# Substitutions in a nanobody directed at a mycobacterial colicin D immunity protein domain

The target was a colicin D immunity protein domain-containing protein from Mycobacterium.

Target sequence: MTNDDVSRDRTAYLRQLALDSLNSYGGGFADLERVDRDLKSIIRSLNDVADPSWTSSLLRLWGQLEIIYALALDEERFRLSEEDEAYVQGVIAELRAKLRGYNLPPVRDTDEETR

Starting nanobody, numbered sequentially along the chain: EVQLVESGGGLVQAGGSLRLSCAASGSFLNVLMMRWYRQAPGKQRELVASIDNSGYKFYVDSVKGRFTISRDNAENTLYLQMNSLKPEDTAVYYCWDFRKGPGLSKYWGQGTQVTVSS

Predicted structure:
């Protein structure tokens, strides 16, 4: 397995891990806290192996979740208003689209080749 | 310590346009998010639009396609362009600012009246 194959496989794994976290979002403060934490960790790991412009765009979108999380903590209500929930859902949809739109090289067959 | 001052309100006929401004006494460098809220007589204050420090914009459904939020970091000013105004848009409009300082801080403006006549 080449270094490029390891990076591609790790990127694919981390991308799916992020999608799984986003897809399980059911709303509310506790889910936002979990998704915010998960995405921070996953994007940090992606920075090591994936295209920097793509990971920067993910970080920007994650930052939008972080703002709502920080606001909810500052208000000490531990819940999201209907409007904040809609904002978060919009950002999550953009994160899913950005993650799904990242094209890994079509090299699954090259994993079976030793060139 | 940050002061927010709204301007640009007034009386306008239905279908008309207004541009609200919110001037901040301080730099926008530490601002995480800014919003416009509105409050009609006898009603609770409600969100209209938000813009965060990355430029991402959010609008409530009742104003989508008619209102545009924007900010000018060089002028430390937040704007709300309101087009196709309806009598139901009549309210006092408030600027709101969420930022980092010694901790997290929220600031409100004093409000500007918008009146839309039918």

All structures and binding outcomes described here were computational predictions, and none was measured.

## CDR1 and CDR2 around target Ile67, Asp84 and Tyr87

The first variant carried Leu32Arg in CDR1 and Asp52Arg in CDR2. In the starting design, which served as the reference, both original residues lay against the target's Ile67, and Asp52 also hydrogen-bonded to its Tyr87. When these substitutions were put into the binder, predicted affinity fell sharply. The variant could not be placed reliably on the target. Long, charged side chains may have been hard to accommodate beside a hydrophobic isoleucine.

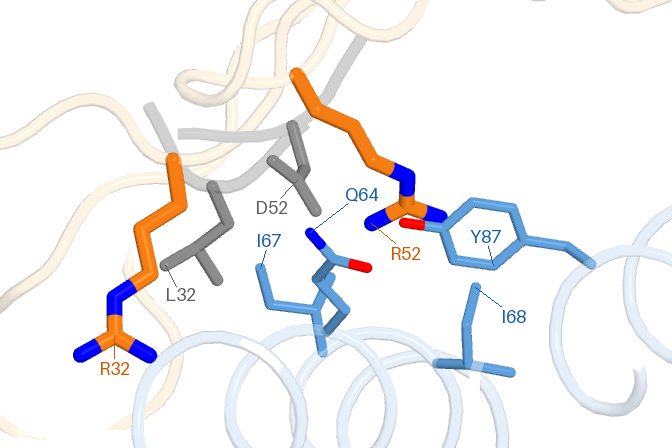
Asp52Arg and Leu32Arg near target Gln64, Ile67, Ile68 and Tyr87, with old side chains in gray, new ones in orange and target residues in blue. Here and below, any dashes link polar atoms that lie close in one sampled model; a bond that most other predictions lack is treated as absent in the text.

Leu32Phe was next combined with Arg35Lys, both in CDR1. Leu32 had touched the target's Ile67, while Arg35 had formed a salt bridge with its Asp84. The modelled interaction suffered, and the binding geometry became uncertain. Lysine kept the positive charge but lacked the reach and the broad hydrogen-bonding group of arginine, although the bulkier phenylalanine could equally have been responsible.

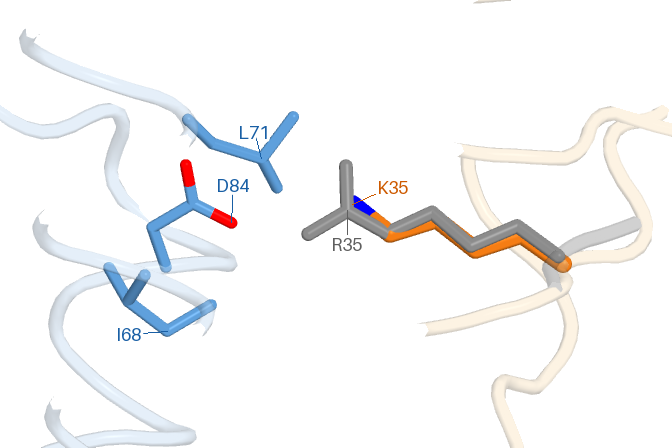
Arg35Lys beside target Ile68, Leu71 and Asp84.

Tyr56Met in CDR2 and Leu104Trp in CDR3 altered a tyrosine resting on the target's Gln64, Tyr87 and Val91 and a leucine next to its Asp74. Were the binder to take on both, the expected result would be little change in binding, so the reference was retained. Met56 reached the same partners as the tyrosine and Trp104 added the target's Ala70, while binder Asp52 lost contact with Ile67. An aromatic ring thus appeared dispensable at position 56.

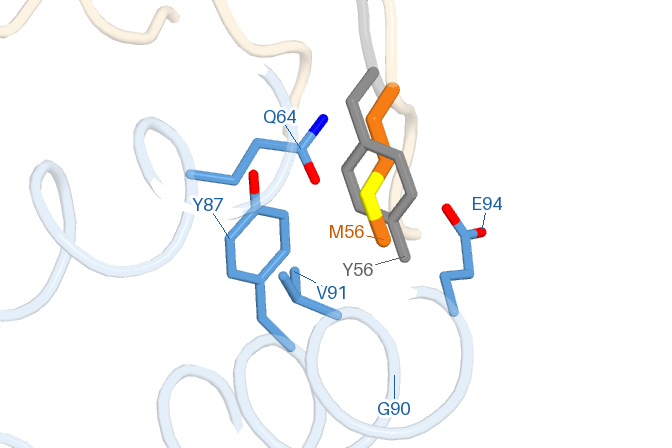
Tyr56Met with target Gln64, Tyr87, Gly90, Val91 and Glu94.

Arg35Asn and Phe58Ala replaced the binder's partner for target Asp84 and a CDR2 ring that covered target Ala86 and Tyr87. What the pair produced was much weaker predicted binding. No dependable arrangement of the complex emerged. Asparagine could not form a salt bridge and alanine offered little nonpolar surface, so two points of attachment were probably weakened at once.

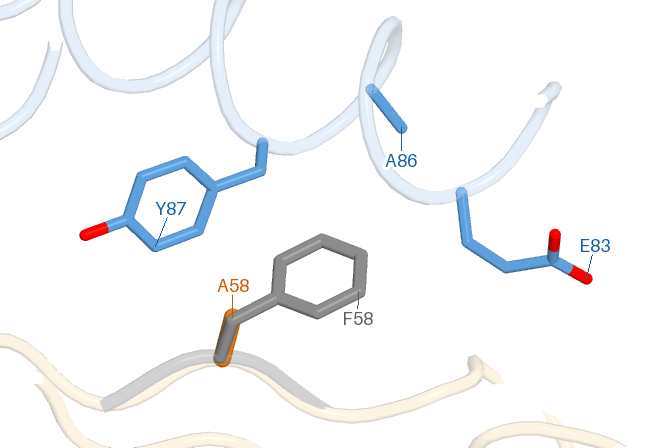
Phe58Ala near target Glu83, Ala86 and Tyr87, with the variant superimposed on the reference pose.

Leu32Ile and Arg35Leu changed the CDR1 residues facing the target's Ile67 and Asp84, respectively. Against the target, this variant was predicted to perform far worse than the reference. Its position was poorly defined. Isoleucine was a conservative replacement, whereas leucine at position 35 offered nothing to the target's carboxylate, making the latter the likelier cause.

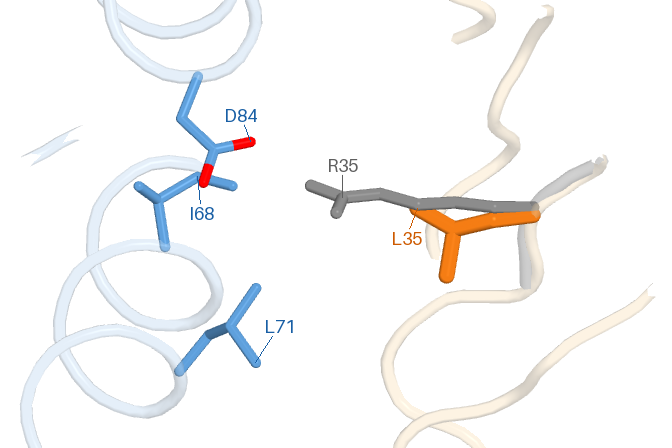
Arg35Leu near target Ile68, Leu71 and Asp84, with the variant overlaid on the reference pose.

Leu32Trp and Phe58His acted on the binder's contact with target Ile67 and its contacts with target Ala86 and Tyr87. Introducing them lowered computed binding. Trp32 kept Ile67 and extended to the target's Ala70, but His58 retained only Tyr87. The smaller, more polar imidazole may have covered this patch less well, and any benefit from the tryptophan did not make up the difference.

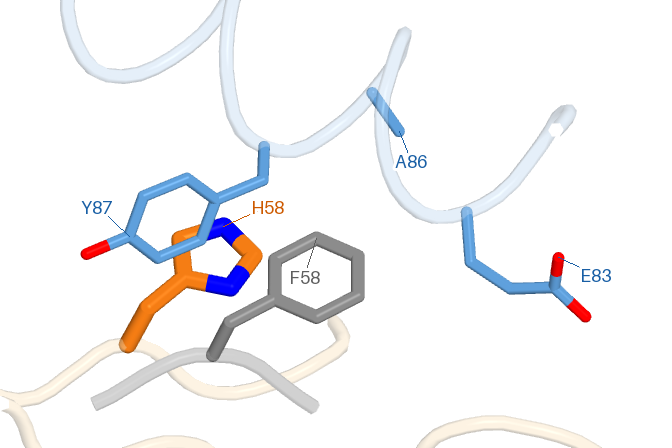
Phe58His against target Glu83, Ala86 and Tyr87.

Met33Leu in CDR1 was paired with Ser54Ala in CDR2. Met33 had nestled against the target's Ile67, Ile68 and Tyr87, and Ser54 had hydrogen-bonded to its Gln64. With these substitutions in the binder, predicted affinity held roughly steady, and the reference stayed as it was. Leu33 touched only Ile67, Ala54 made no persistent contact, and binder Asp52 drew away from Ile67. The lost interactions, including the serine's hydrogen bond, apparently contributed little.

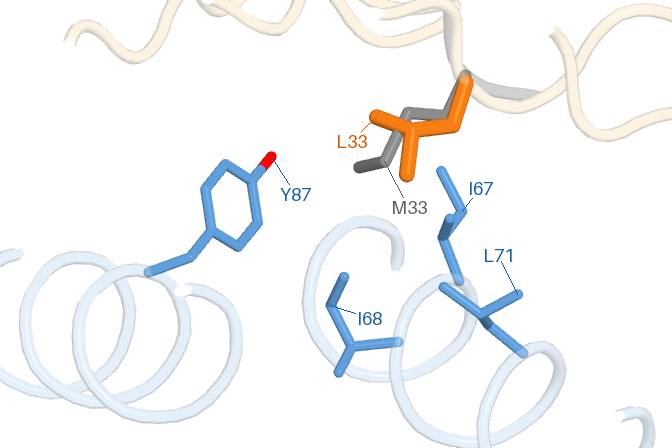
Met33Leu among target Ile67, Ile68, Leu71 and Tyr87.

## CDR2, CDR3 and neighbouring positions across the target helices

Tyr56Arg was examined with Lys106Arg in CDR3. Tyr56 had lain on the target's Gln64, Tyr87 and Val91, and Lys106 had formed salt bridges with its Asp74 and Glu75. The predicted interaction benefited, and this variant became the reference. Arg56 preserved the tyrosine's contacts while adding a salt bridge to target Glu94 and a hydrogen bond to the backbone of Gly90. Arg106 kept the lysine's salt bridges, leaned on target Leu71 and Glu75, and hydrogen-bonded to the backbone of Asp74. Arginine plausibly suited both sites because its aliphatic stem could lie along a helix while its tip engaged acidic groups, though the two contributions could not be separated.

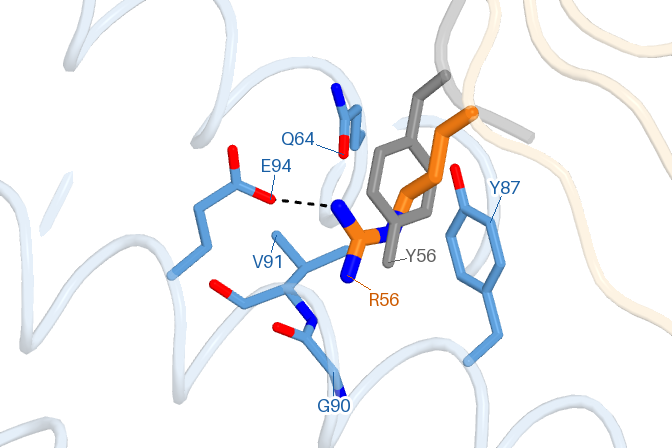
Tyr56Arg with target Gln64, Tyr87, Gly90, Val91 and Glu94.

Ser54Arg and Phe98Met were made in this new reference. Ser54 had bonded to the target's Gln64, and Phe98 in CDR3 had spanned its Ile67, Ala70, Leu71 and Asp74. Were the binder to adopt both, the predicted result would be a large loss of binding. The model no longer settled on a clear pose. Flexible methionine may have been a poor stand-in for the flat ring, and Arg54 would have brought positive charge near the target's Arg60.

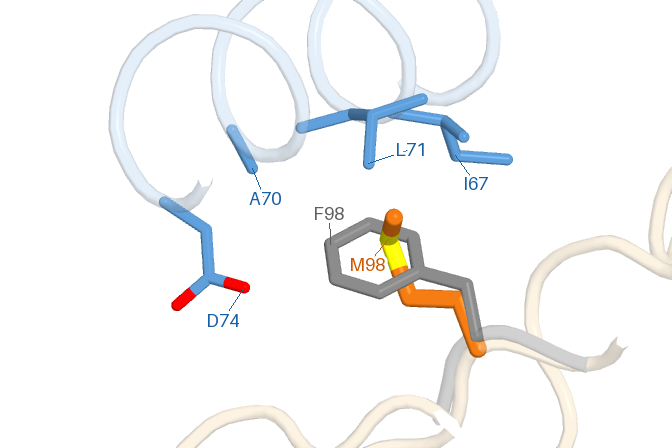
Phe98Met near target Ile67, Ala70, Leu71 and Asp74, with the variant superimposed on the reference pose.

Arg35Tyr and Phe58Arg involved the binder's salt bridge to target Asp84 and the ring that now touched target Glu83, Ala86 and Tyr87. What they produced was far weaker computed binding. The variant had no well-defined placement. An arginine near Glu83 apparently could not offset the removal of the charge at position 35, the loss of the nonpolar ring, or both.

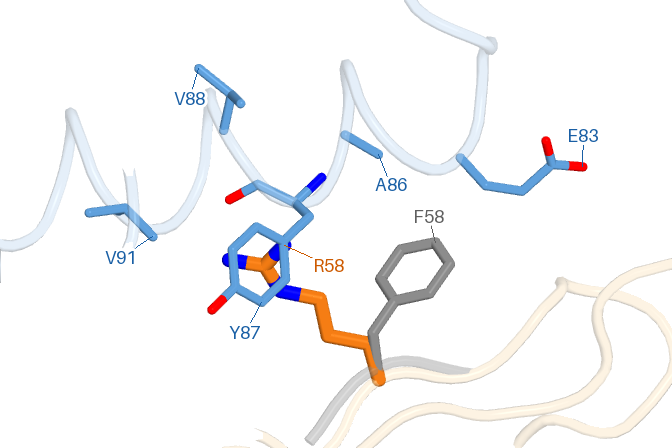
Phe58Arg near target Glu83, Ala86, Tyr87, Val88 and Val91, with the variant overlaid on the reference pose.

Arg56Leu and Phe98Leu put leucine at two binder positions. Arg56 had stretched across the target's Gln64, Tyr87 and Val91 to Gly90 and Glu94, while Phe98 had covered the surface around its Leu71. The variant was predicted to perform much worse than the reference, and its docking was uncertain. Leucine could not pair with Glu94, but tyrosine and methionine had been tolerated at position 56 without that salt bridge, which suggested a role for the loss of Phe98.

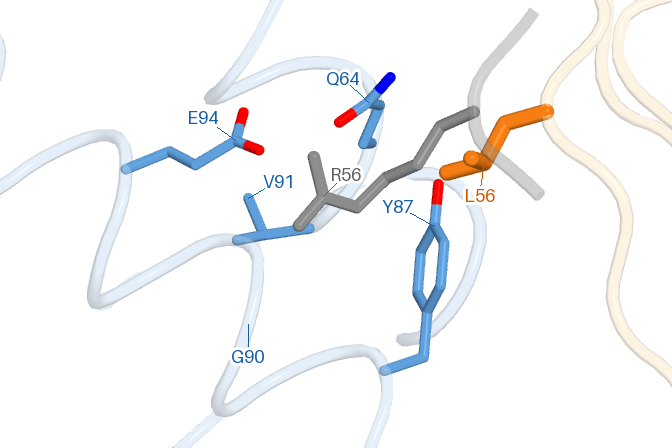
Arg56Leu with target Gln64, Tyr87, Gly90, Val91 and Glu94.

Asp52Thr was combined with Trp96Phe in CDR3. Asp52 had touched the target's Ile67 and hydrogen-bonded to its Tyr87, and Trp96 had rested on its Leu71. Introducing the pair reduced modelled binding. Thr52 contacted Ile67 and bonded to Gln64 in place of Tyr87, while Phe96 still met Leu71. Binder Met33 exchanged target Ile68 and Tyr87 for Leu71, Ser54 gained target Arg60, and Arg56 lost its bond to target Gly90. This rearrangement suggested that the original residues helped to seat the binder around Tyr87.

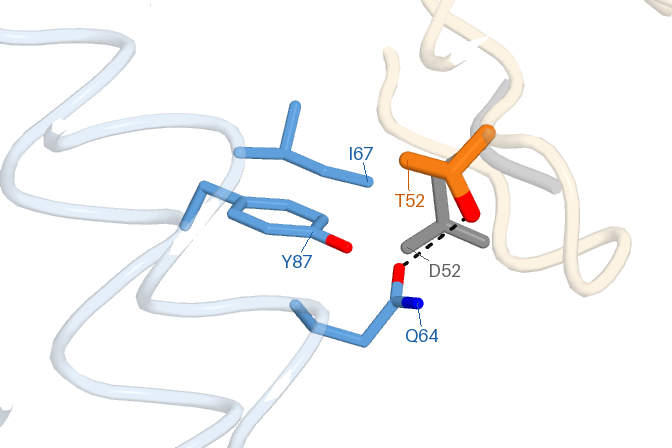
Asp52Thr beside target Gln64, Ile67 and Tyr87.

Ser54Trp and Phe58Leu, both in CDR2, replaced the serine bonded to target Gln64 and the ring over target Glu83, Ala86 and Tyr87. When they were put into the binder, predicted affinity rose, and the variant was carried forward as the reference. Trp54 lay against the target's Arg60 and Gln64, and Leu58 kept the phenylalanine's partners, although binder Arg56 lost its bond to target Gly90. The broad indole may have buried more surface along these long side chains, while leucine preserved nonpolar cover at position 58. Neither substitution was tested alone.

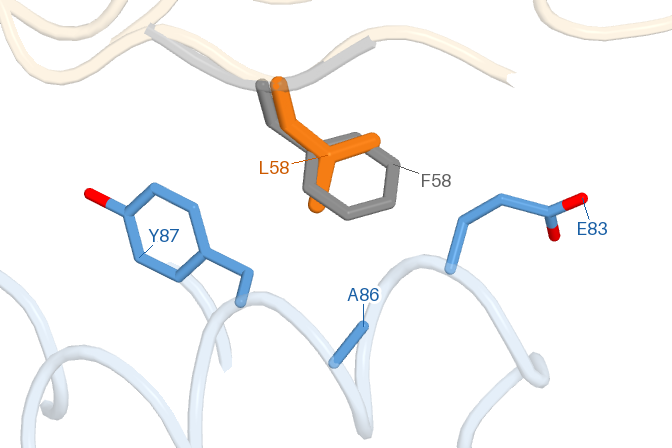
Phe58Leu against target Glu83, Ala86 and Tyr87.

## CDR1 and CDR3 around target Ile67, Leu71 and Asp84

Leu32Met and Arg35Pro returned to the binder residues facing target Ile67 and Asp84. The predicted interaction suffered heavily, and no reliable complex was obtained. Methionine remained hydrophobic, but proline removed the charge and may also have distorted the binder's β-strand.

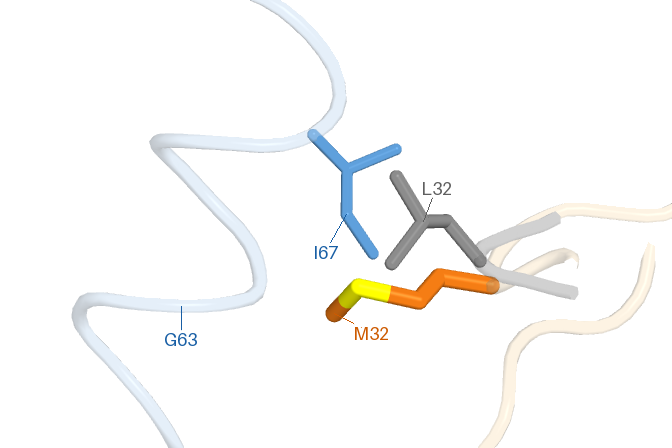
Leu32Met near target Gly63 and Ile67, with the variant superimposed on the reference pose.

Arg35Phe and Phe98Ile altered the binder's salt bridge to target Asp84 and its ring over target Ile67, Ala70, Leu71 and Asp74. Were the binder to take on these substitutions, a large loss of binding would be expected. Its orientation on the target was unresolved. As in earlier variants at these positions, the missing arginine and the missing flat ring were each a plausible cause.

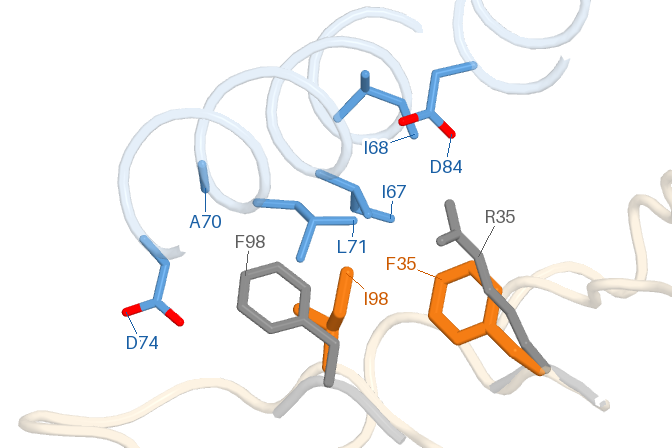
Phe98Ile and Arg35Phe near target Ile67, Ile68, Ala70, Leu71, Asp74 and Asp84, with the variant overlaid on the reference pose.

Met33Tyr and Phe98Trp enlarged two binder residues. Met33 had touched the target's Ile67, Ile68 and Tyr87, and Phe98 had shared Ile67 and extended over Ala70, Leu71 and Asp74. What this produced was much weaker predicted binding. Tyr33 traded Tyr87 for Leu71, and Trp98 kept the nonpolar partners while hydrogen-bonding to Asp74. However, binder Leu32 left Ile67 and Arg106 lost its bond to the Asp74 backbone. The larger rings may have crowded the same stretch of helix and displaced their neighbours.

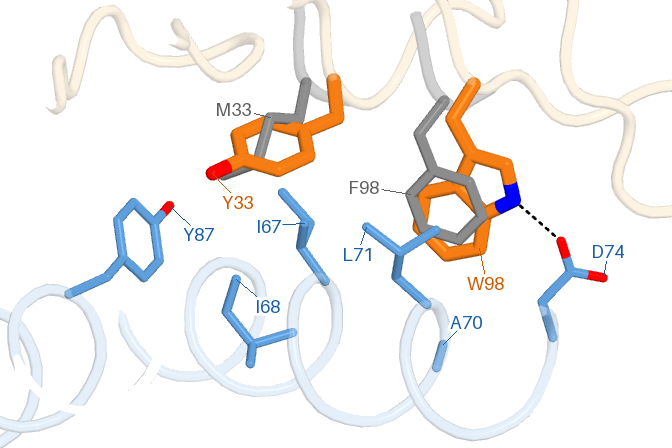
Phe98Trp and Met33Tyr with target Ile67, Ile68, Ala70, Leu71, Asp74 and Tyr87.

## CDR2 and the edges of the interface

Leu58His and Leu104Tyr changed the binder leucine on target Glu83, Ala86 and Tyr87 and the one beside target Asp74. The variant was predicted to perform far worse than the reference. His58 only grazed Glu83 and Ala86 and no longer reached Tyr87, whereas Tyr104 added the target's Ala70. Since a large aromatic residue had been tolerated at position 104, and histidine at 58 had already accompanied a predicted decline, poor coverage by His58 was the likelier explanation.

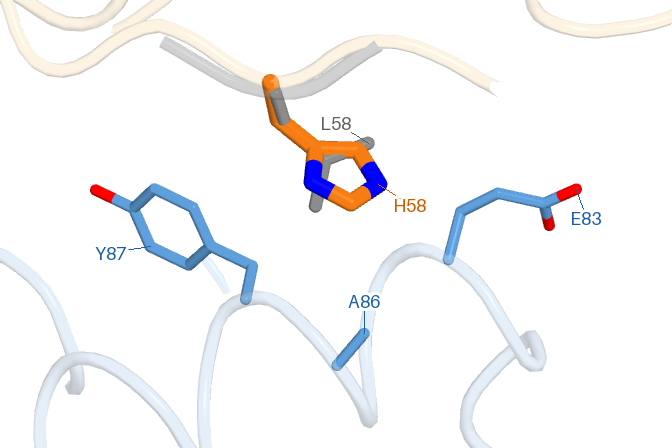
Leu58His near target Glu83, Ala86 and Tyr87.

Trp54Ser and Arg56Tyr restored two starting residues. Trp54 had rested on the target's Arg60 and Gln64, while Arg56 had hydrogen-bonded to Gln64, lain over Tyr87 and Val91, and paired with Glu94. Introducing the reversions lowered predicted binding. Ser54 regained its bond to Gln64 but left Arg60, and Tyr56 touched only Tyr87. Because Leu58 and Arg106 were still present, the result supported a contribution from Trp54, Arg56 or both.

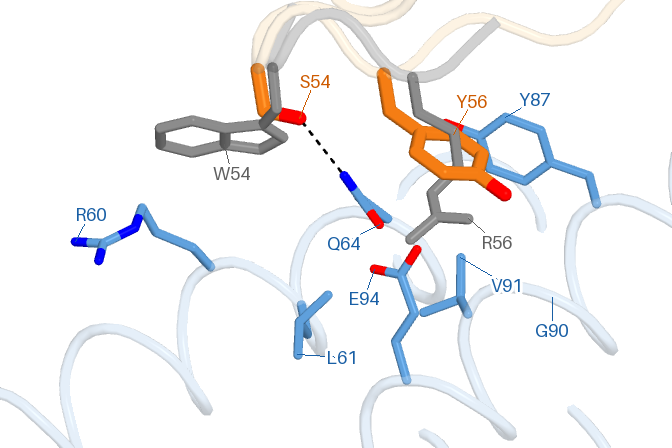
Arg56Tyr and Trp54Ser with target Arg60, Leu61, Gln64, Tyr87, Gly90, Val91 and Glu94.

## The complex as a whole

The best design carried Ser54Trp, Tyr56Arg, Phe58Leu and Lys106Arg. It was predicted to bind far better than the starting nanobody, with moderate confidence in the modelled interface.

Final sequence: EVQLVESGGGLVQAGGSLRLSCAASGSFLNVLMMRWYRQAPGKQRELVASIDNWGRKLYVDSVKGRFTISRDNAENTLYLQMNSLKPEDTAVYYCWDFRKGPGLSRYWGQGTQVTVSS

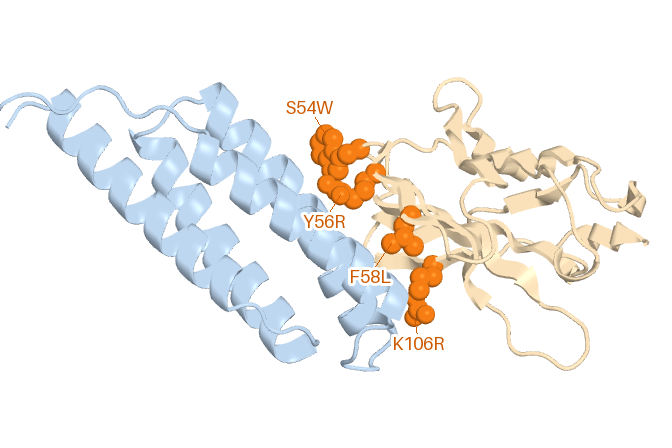
The whole final complex, with the target in pale blue, the binder in pale orange and side chains that differ from the start as orange spheres.

The predictions favored close nonpolar coverage of the target's Ile67, Ile68, Leu71 and Tyr87, together with arginines facing its acidic residues. Binder Arg35, paired with target Asp84, and Phe98, lying over Ile67, Ala70, Leu71 and Asp74, appeared least replaceable, as every variant that changed either was predicted to bind worse. Binder Leu32, Asp52 and Trp96 also seemed best retained, and position 33 accepted methionine or leucine. Around this centre, the models favored Arg56 toward target Glu94, Arg106 toward Asp74 and Glu75, a broad aromatic residue at 54 against Arg60 and Gln64, and leucine or phenylalanine at 58 over Ala86 and Tyr87.

The predictions argued against replacing Arg35, even with lysine, against histidine, arginine or alanine at 58, against aliphatic residues at 98, and against enlarging 33 and 98 together. Because all substitutions were made in pairs, these preferences for individual positions remained inferences.